The starting design was a 94-residue helical minibinder, set against an HNH nuclease domain-containing protein from Streptomyces.

Target sequence: MEREAYTRKEIGERDGWECGHCLTPVPREADPRDPRAPQVDHITAVVQGGADTRDNVTISHRYCNADRWGLGRRCTPAQAGERLARAVVVYEARRGAAR

Starting design: GLSEAEREQAAADVDRLLKKIKELVGGNPELAAAVNELEPVSPEEVAHASRTAATPEEVAWDVVDSKMGLVFRRTGLSLSDEEVFEIEDQAESV

The two are predicted to dock like this:
Amino acid sequence: MEREAYTRKEIGERDGWECGHCLTPVPREADPRDPRAPQVDHITAVVQGGADTRDNVTISHRYCNADRWGLGRRCTPAQAGERLARAVVVYEARRGAAR
Amino acid sequence: GLSEAEREQAAADVDRLLKKIKELVGGNPELAAAVNELEPVSPEEVAHASRTAATPEEVAWDVVDSKMGLVFRRTGLSLSDEEVFEIEDQAESV
Repeated sequence: MEREAYTRKEIGERDGWECGHCLTPVPREADPRDPRAPQVDHITAVVQGGADTRDNVTISHRYCNADRWGLGRRCTPAQAGERLARAVVVYEARRGAAR
Repeated sequence: GLSEAEREQAAADVDRLLKKIKELVGGNPELAAAVNELEPVSPEEVAHASRTAATPEEVAWDVVDSKMGLVFRRTGLSLSDEEVFEIEDQAESV
């Protein structure tokens, strides 16, 4: 089993904190419920034979993550960004109402 | 890394969130059955997520996201973006 030791910070700095899917900035820290929250996404899922290595991961937004809820279907960067923007609107509305 | 107490909190959060998701998808029998067949969260799943997540809440959502991804890979079922947003939003309500 191939496994490298890497951290979210290392992968984020390698990728210039740019999401591998929508190509927009990923914050270094965020509320875990935030659709923009940083995650390390496997390009090829480990269960499908992907290696747990630096060349098989990218920094991404939580809602852009390829394996999230089966919604990681291929889409253009613009489509990924539009999906993220809709999720952020809902998140912000709920957060504001809970204050 | 997370402490043992933080890992236990993350596991409890996963169980709580999946229970809420199960209630919310109860109107779709095929999806509900697939969610019901998910294994309980394991220490190994929590440990894996804790390698790249910083807080127990981050770990919990990483695990939930992965388990729901498994549901869709096993069944071929999918939800619209709006359905997923609504489910997650309601499940976060505790």

All structures and binding outcomes here were computed, not measured. The binder's fourth and fifth helices made most of the interface, gathering hydrophobic side chains around the target's Trp69 and presenting carboxylates to its arginines. The third helix lay against the target's N-terminal loop. In what follows, mutated residues are the binder's, and the residues they touch are the target's.

The first variant was E82Q, in helix 5, where Glu82 formed a salt bridge with Arg86. Where this mutation was made, predicted affinity was about the same, and the starting design stayed the running best. Gln82 only grazed Arg94, and the binder's Glu88 lost its hydrogen bond to Tyr63. The Arg86 bridge seemed dispensable.

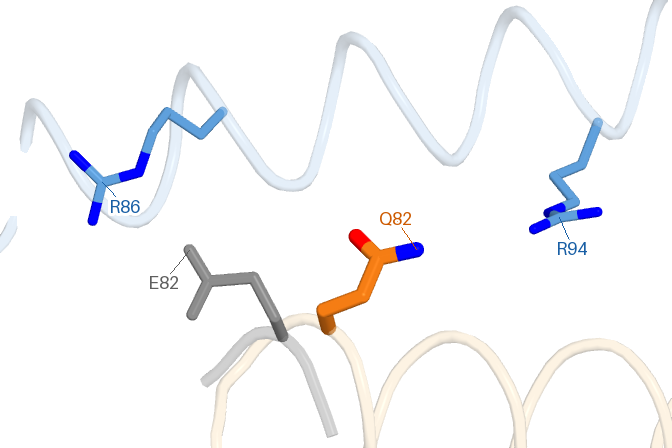
E82Q near Arg86 and Arg94, with the old side chain gray, the new one orange and target residues blue. In every panel, a dashed line is a polar contact in that particular model; the text goes by what most predictions agree on, which may be fewer bonds.

E82L was then paired with I87L, changing that glutamate and an isoleucine resting against Trp69. Introducing them brought a large decline in predicted binding, with no reliable placement on the target. Since position 82 had tolerated losing its charge, leucine's greasiness there or its different branching at 87 were likelier causes.

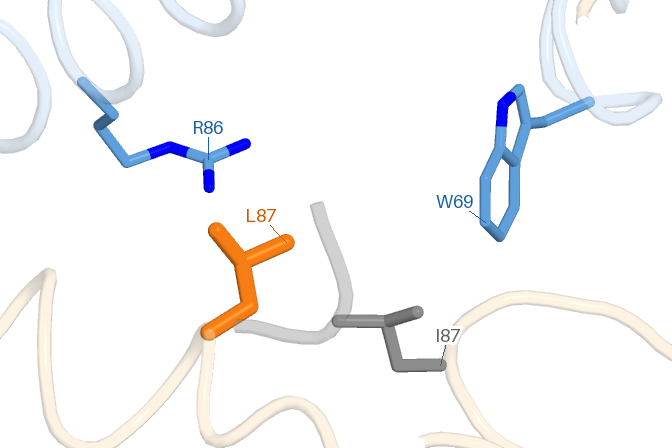
I87L laid onto the earlier pose, with Trp69 and Arg86.

Next came R51K with E58Y. Arg51, in helix 3, bound Asp52 and the Glu4 backbone but sat near the like-charged Arg3, while Glu58, in helix 4, bridged to Arg8 and touched Pro32. The pair left the design a stronger predicted binder and the new running best. Lys51 kept both polar bonds, added contact with Tyr6 and was clear of Arg3. Tyr58 lay against Pro32 and Pro38, hydrogen-bonding to Arg8 and the Pro38 backbone. Either reduced repulsion or the ring's fit against the prolines could have helped.

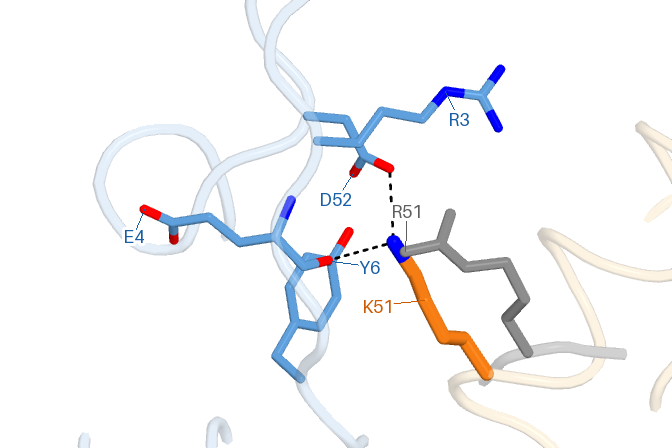
R51K with Arg3, Glu4, Tyr6 and Asp52.

V84F enlarged a helix 5 valine that touched Trp69. For this variant, binding probably improved, and it became the running best. Phe84 reached Tyr63 and Leu71 as well as Trp69, suggesting that the ring filled a hydrophobic space the valine had left partly empty.

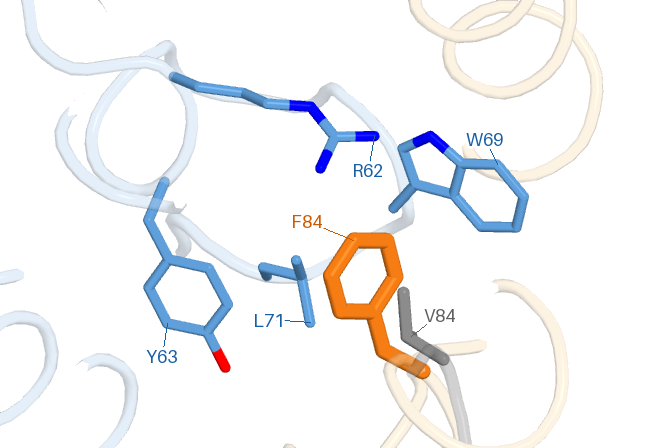
V84F among Arg62, Tyr63, Trp69 and Leu71.

I21Y and L77D changed a helix 1 isoleucine lying against Trp69 and a loop leucine that brushed Gly70. Where both were made, predicted affinity fell sharply, and no dependable complex emerged. Tyrosine may have crowded Trp69, or aspartate may have unsettled the loop.

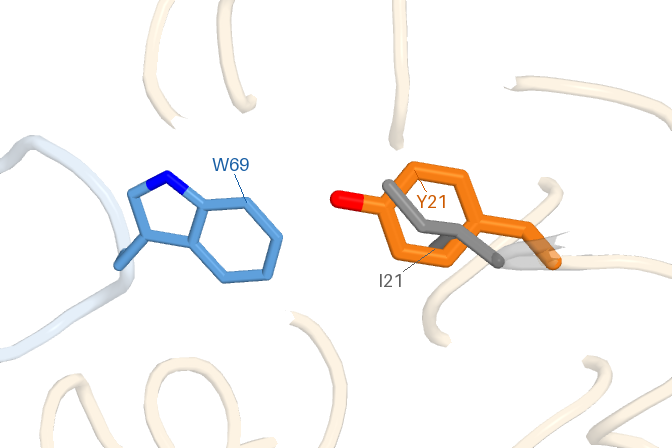
I21Y laid onto the earlier pose, beside Trp69.

Y58W came with F72N, both in helix 4. Tyr58 contacted Arg8, Pro32 and Pro38, and Phe72 covered Trp69 and Gly70. The result was a steep decline in predicted binding, leaving the pose uncertain. Tryptophan lacks tyrosine's hydroxyl and asparagine offers little hydrophobic cover, so either could have been responsible.

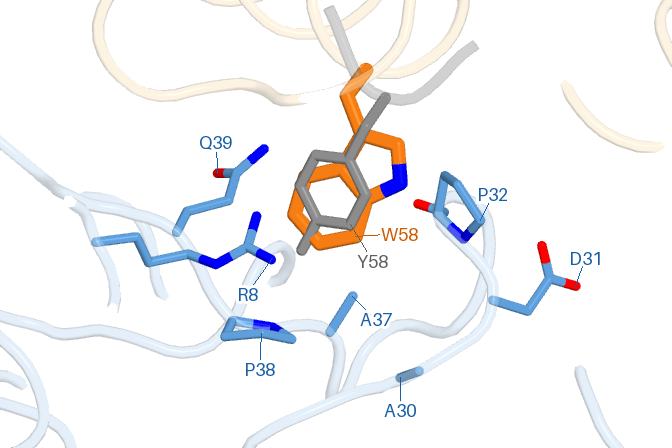
Y58W with Arg8, Pro32, Pro38 and their neighbors.

D81E lengthened a helix 5 aspartate that touched and hydrogen-bonded to Tyr63. It left the design about as good a predicted binder, and the running best stood. Glu81 formed a salt bridge with Arg86 instead, apparently an even trade.

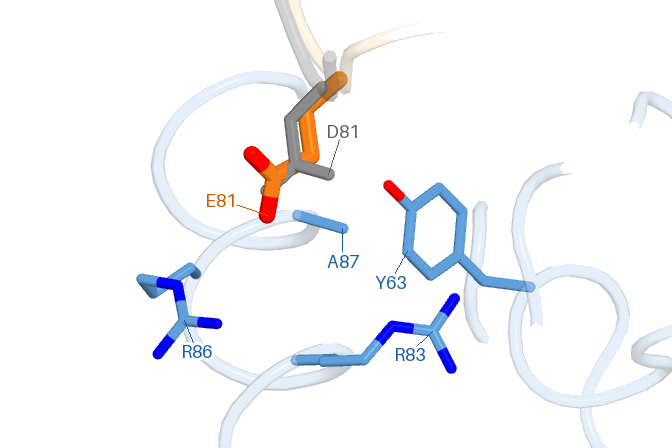
D81E near Tyr63, Arg83, Arg86 and Ala87.

Y58E with F85K restored the original glutamate in place of the tyrosine at Arg8 and Pro38, and replaced a phenylalanine nestled among Pro35, Tyr63, Ala87, Val90, Tyr91 and Arg94. Binding probably deteriorated greatly, and the binder could not be placed with confidence. Glu58 had been compatible with docking at the start, which cast suspicion on putting lysine into a largely hydrophobic patch beside an arginine.

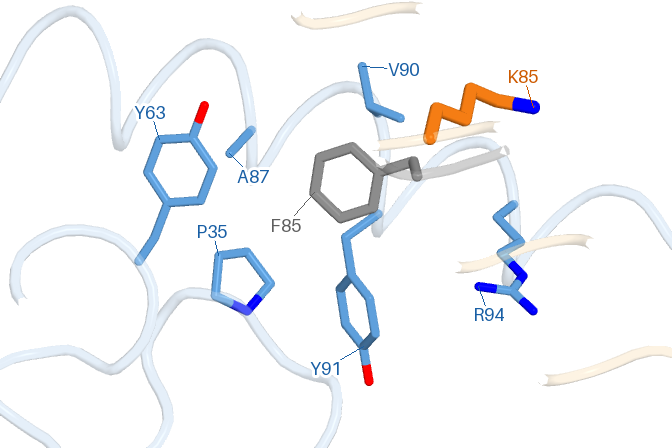
F85K among Pro35, Tyr63, Ala87, Val90, Tyr91 and Arg94.

E88N replaced a helix 5 glutamate that bridged to Arg33 and Arg62. With this mutation, predicted affinity climbed, giving a new running best. Asn88 hydrogen-bonded to Arg62, and the binder's Leu79 regained contact with Trp69. Giving up salt bridges does not obviously explain a gain, though a short, neutral amide may have fitted more comfortably.

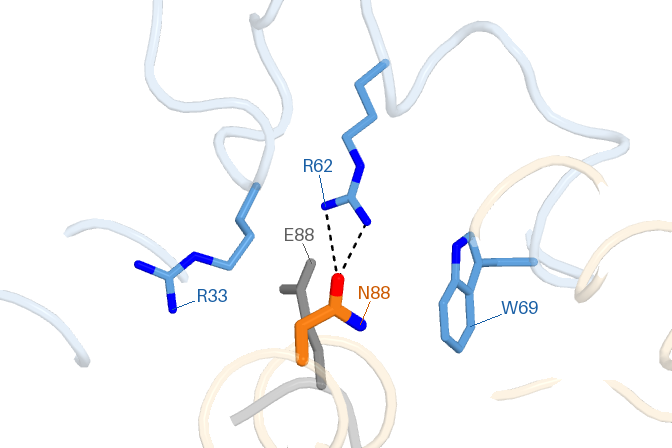
E88N with Arg33, Arg62 and Trp69.

D65T altered a helix 4 aspartate that bridged to Arg62, hydrogen-bonded to Gln39 and Trp69, and touched Arg68. Introducing it brought a large drop in predicted binding. Thr65 kept only nonpolar contact with Trp69, while the binder's Ile21 lost Trp69 and its Tyr58 lost Pro38. The carboxylate seemed to anchor a network that a lone hydroxyl could not sustain.

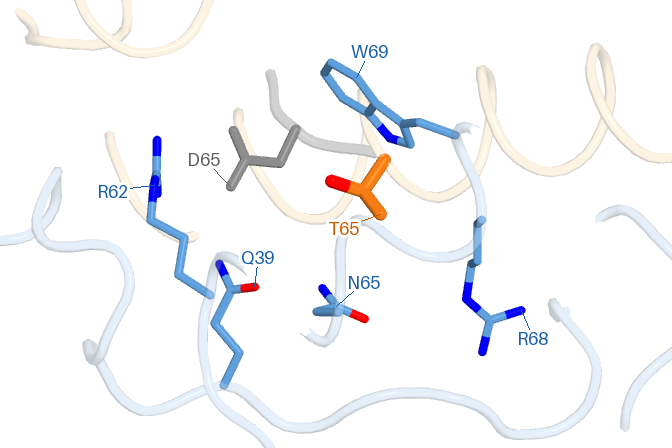
D65T with the target's Gln39, Arg62, Asn65, Arg68 and Trp69.

L77I was combined with D81E. Leu77 skimmed Gly70, and Asp81 contacted Tyr63 and Ala87. Together they left the design a much weaker predicted binder. Ile77 still skimmed Gly70, and Glu81 again turned to Arg86. D81E alone had been neutral, albeit before E88N, so the β-branched isoleucine may have suited the loop poorly.

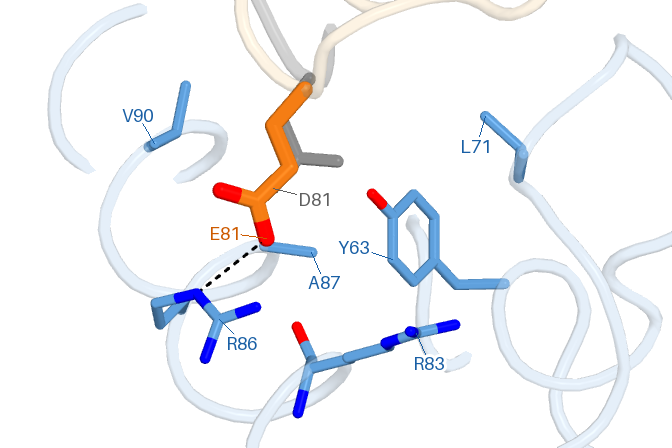
D81E with Tyr63, Arg86, Ala87 and nearby residues.

E57Q and I87V neutralized a helix 4 glutamate lying on Pro32, close to the like-charged Asp31, and shortened the isoleucine against Trp69. Binding probably deteriorated badly. Gln57 still touched Pro32 and Val87 still touched Trp69, though the binder's Tyr58 lost its hydrogen bond to Arg8. Any relief of repulsion seemed to be outweighed, but the contacts did not show by which mutation.

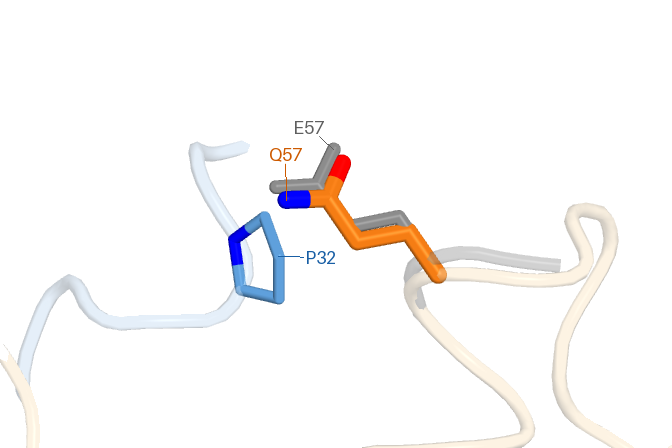
E57Q beside Pro32.

D62N and E92D changed a helix 4 aspartate bridged to Arg68 and a helix 5 glutamate resting against Arg33. Where these were made, predicted affinity rose, and both entered the running best. Asn62 held Arg68 through a hydrogen bond, while Asp92 formed a salt bridge with Arg33. The shorter acid may have placed its charge better, though neither mutation was tested alone.

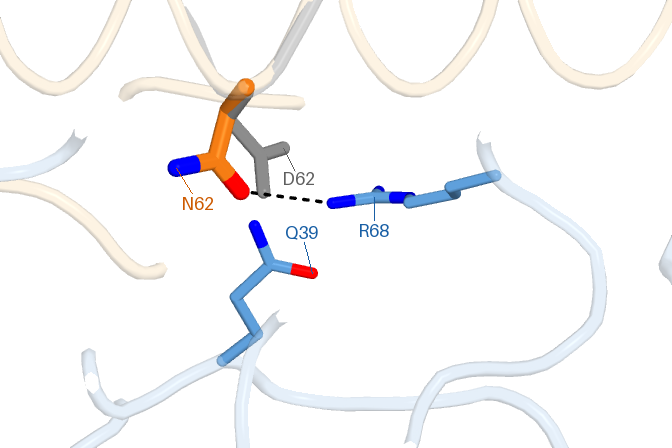
D62N with Gln39 and Arg68.

I21S with K51L replaced the isoleucine against Trp69 and the lysine engaging Glu4, Tyr6 and Asp52. What followed was a large decline in predicted binding. Ser21 made no consistent contact, Leu51 merely grazed the N-terminal loop, and the binder's Asp65 lost its hydrogen bond to Trp69. Both the thinner cover on Trp69 and the missing positive charge were plausible costs.

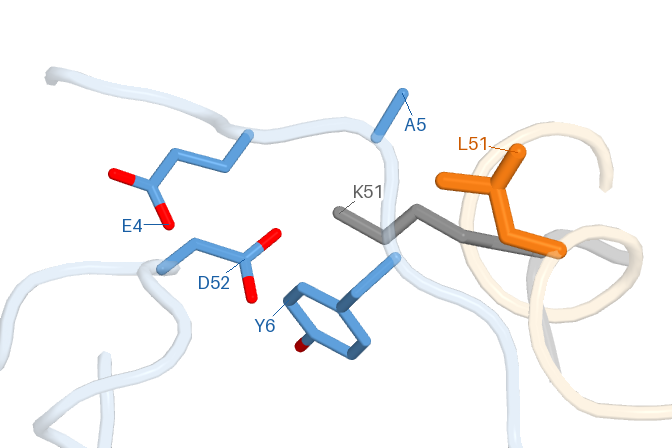
K51L with Glu4, Ala5, Tyr6 and Asp52.

N62P replaced the asparagine hydrogen-bonded to Arg68. It left the design a far weaker predicted binder, with no convincing docked arrangement. Proline has no backbone NH to donate, so it probably distorted helix 4 as well as losing the Arg68 bond.

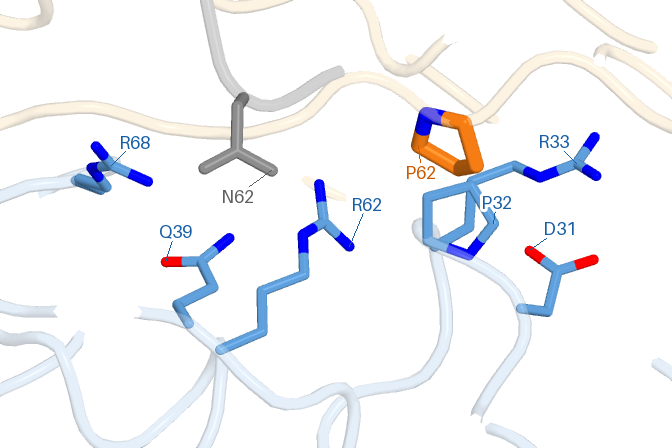
N62P laid onto the earlier pose, with the target's Arg62, Arg68 and nearby residues.

K51Q was paired with F84W. Lys51 held Asp52, Tyr6 and the Glu4 backbone, and Phe84 sat against Arg62, Trp69 and Leu71. For this variant, binding probably worsened greatly. Gln51 bonded only to the Tyr6 backbone. Trp84 kept the phenylalanine's partners and added Tyr63, but the binder's Glu82 and Phe85 both lost Arg94. The lost Asp52 bridge, a bulky indole nudging helix 5, or both could account for it.

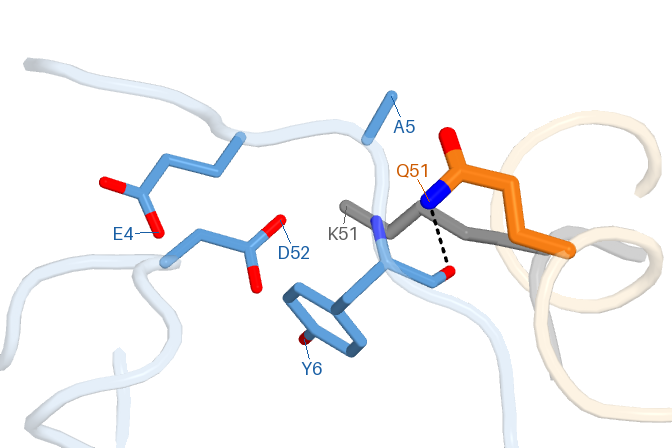
K51Q with Glu4, Ala5, Tyr6 and Asp52.

S78E and F84L changed a loop serine lightly touching Gly70 and Arg73, and the phenylalanine beside Trp69. Introducing them brought a steep fall in predicted binding and no trustworthy pose. Losing the ring may have mattered, but the still smaller valine had docked there, so the new charge in the loop was also suspect.

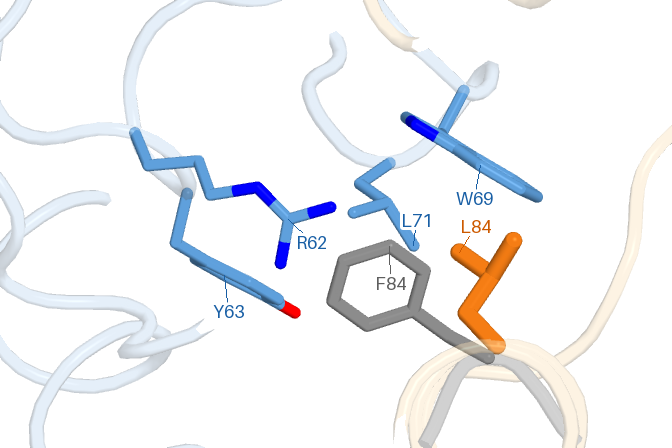
F84L laid onto the earlier pose, with Arg62, Tyr63, Trp69 and Leu71.

Y58D replaced the tyrosine spanning Arg8, Pro32 and Pro38. Here predicted affinity dropped sharply. Asp58 only grazed Pro32. It was presumably too short to reach Arg8, as glutamate and tyrosine had, and it offered no ring to the prolines.

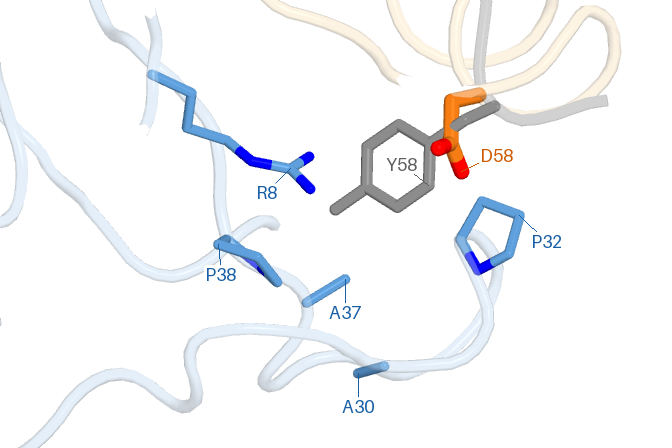
Y58D with Arg8, Ala30, Pro32, Ala37 and Pro38.

L77D, now alone, changed the loop leucine at the edge of Gly70. It left the design a much weaker predicted binder, and Asp77 had no persistent partner. So slight a lost contact explained little. With isoleucine also present in a poor variant, the leucine may have been shaping the binder's own loop.

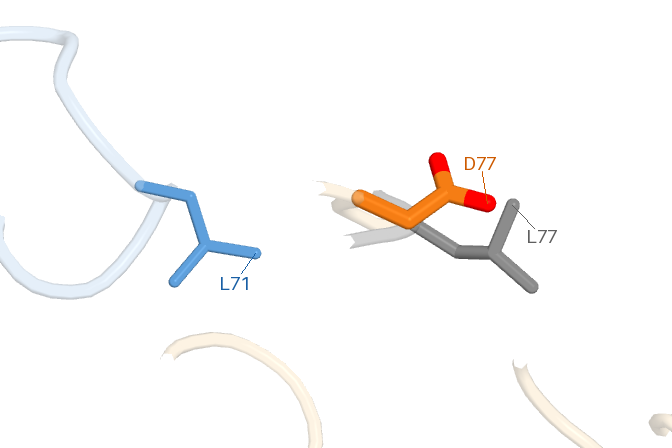
L77D near Leu71.

The best design overall carried R51K, E58Y, D62N, V84F, E88N and E92D. It had a confidently modelled interface and far better predicted binding than the start.

Final design: GLSEAEREQAAADVDRLLKKIKELVGGNPELAAAVNELEPVSPEEVAHASKTAATPEYVAWNVVDSKMGLVFRRTGLSLSDEEFFEINDQADSV

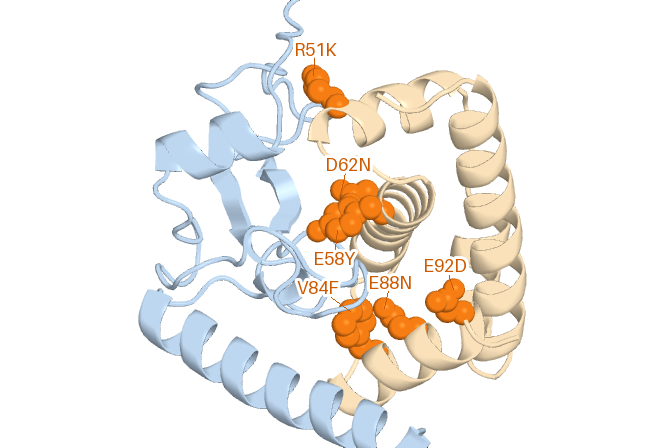
The final complex, with the target pale blue, the binder pale orange and side chains that differ from the start as orange spheres.

The predictions favored a hydrophobic collar around the target's Trp69, built from the binder's Ile21, Met68, Phe72, Leu79, Phe84 and Ile87, with phenylalanine clearly preferred over valine at 84. The binder's Phe85 covered another patch at Pro35, Ala87, Val90 and Tyr91. Position 58 did best as tyrosine, whose ring met the target's prolines and whose hydroxyl could reach Arg8.

Among the binder's polar positions, the models favored aspartate at 65 for the target's Arg62, Gln39 and Trp69, and a positive side chain at 51 facing Asp52. Acids at 57, 86, 89 and 92 met the target's Arg33 and Arg94, yet not every arginine needed an opposing charge, since asparagine served at 88 and 62. Positions 81 and 82 each tolerated a conservative mutation.

The predictions argued most directly against threonine at 65, proline at 62 within helix 4, and aspartate at 58 or in place of Leu77. Paired mutations also suggested, less certainly, avoiding a neutral residue at 51, a charge at 85, and reshaping or adding polarity to the collar around Trp69.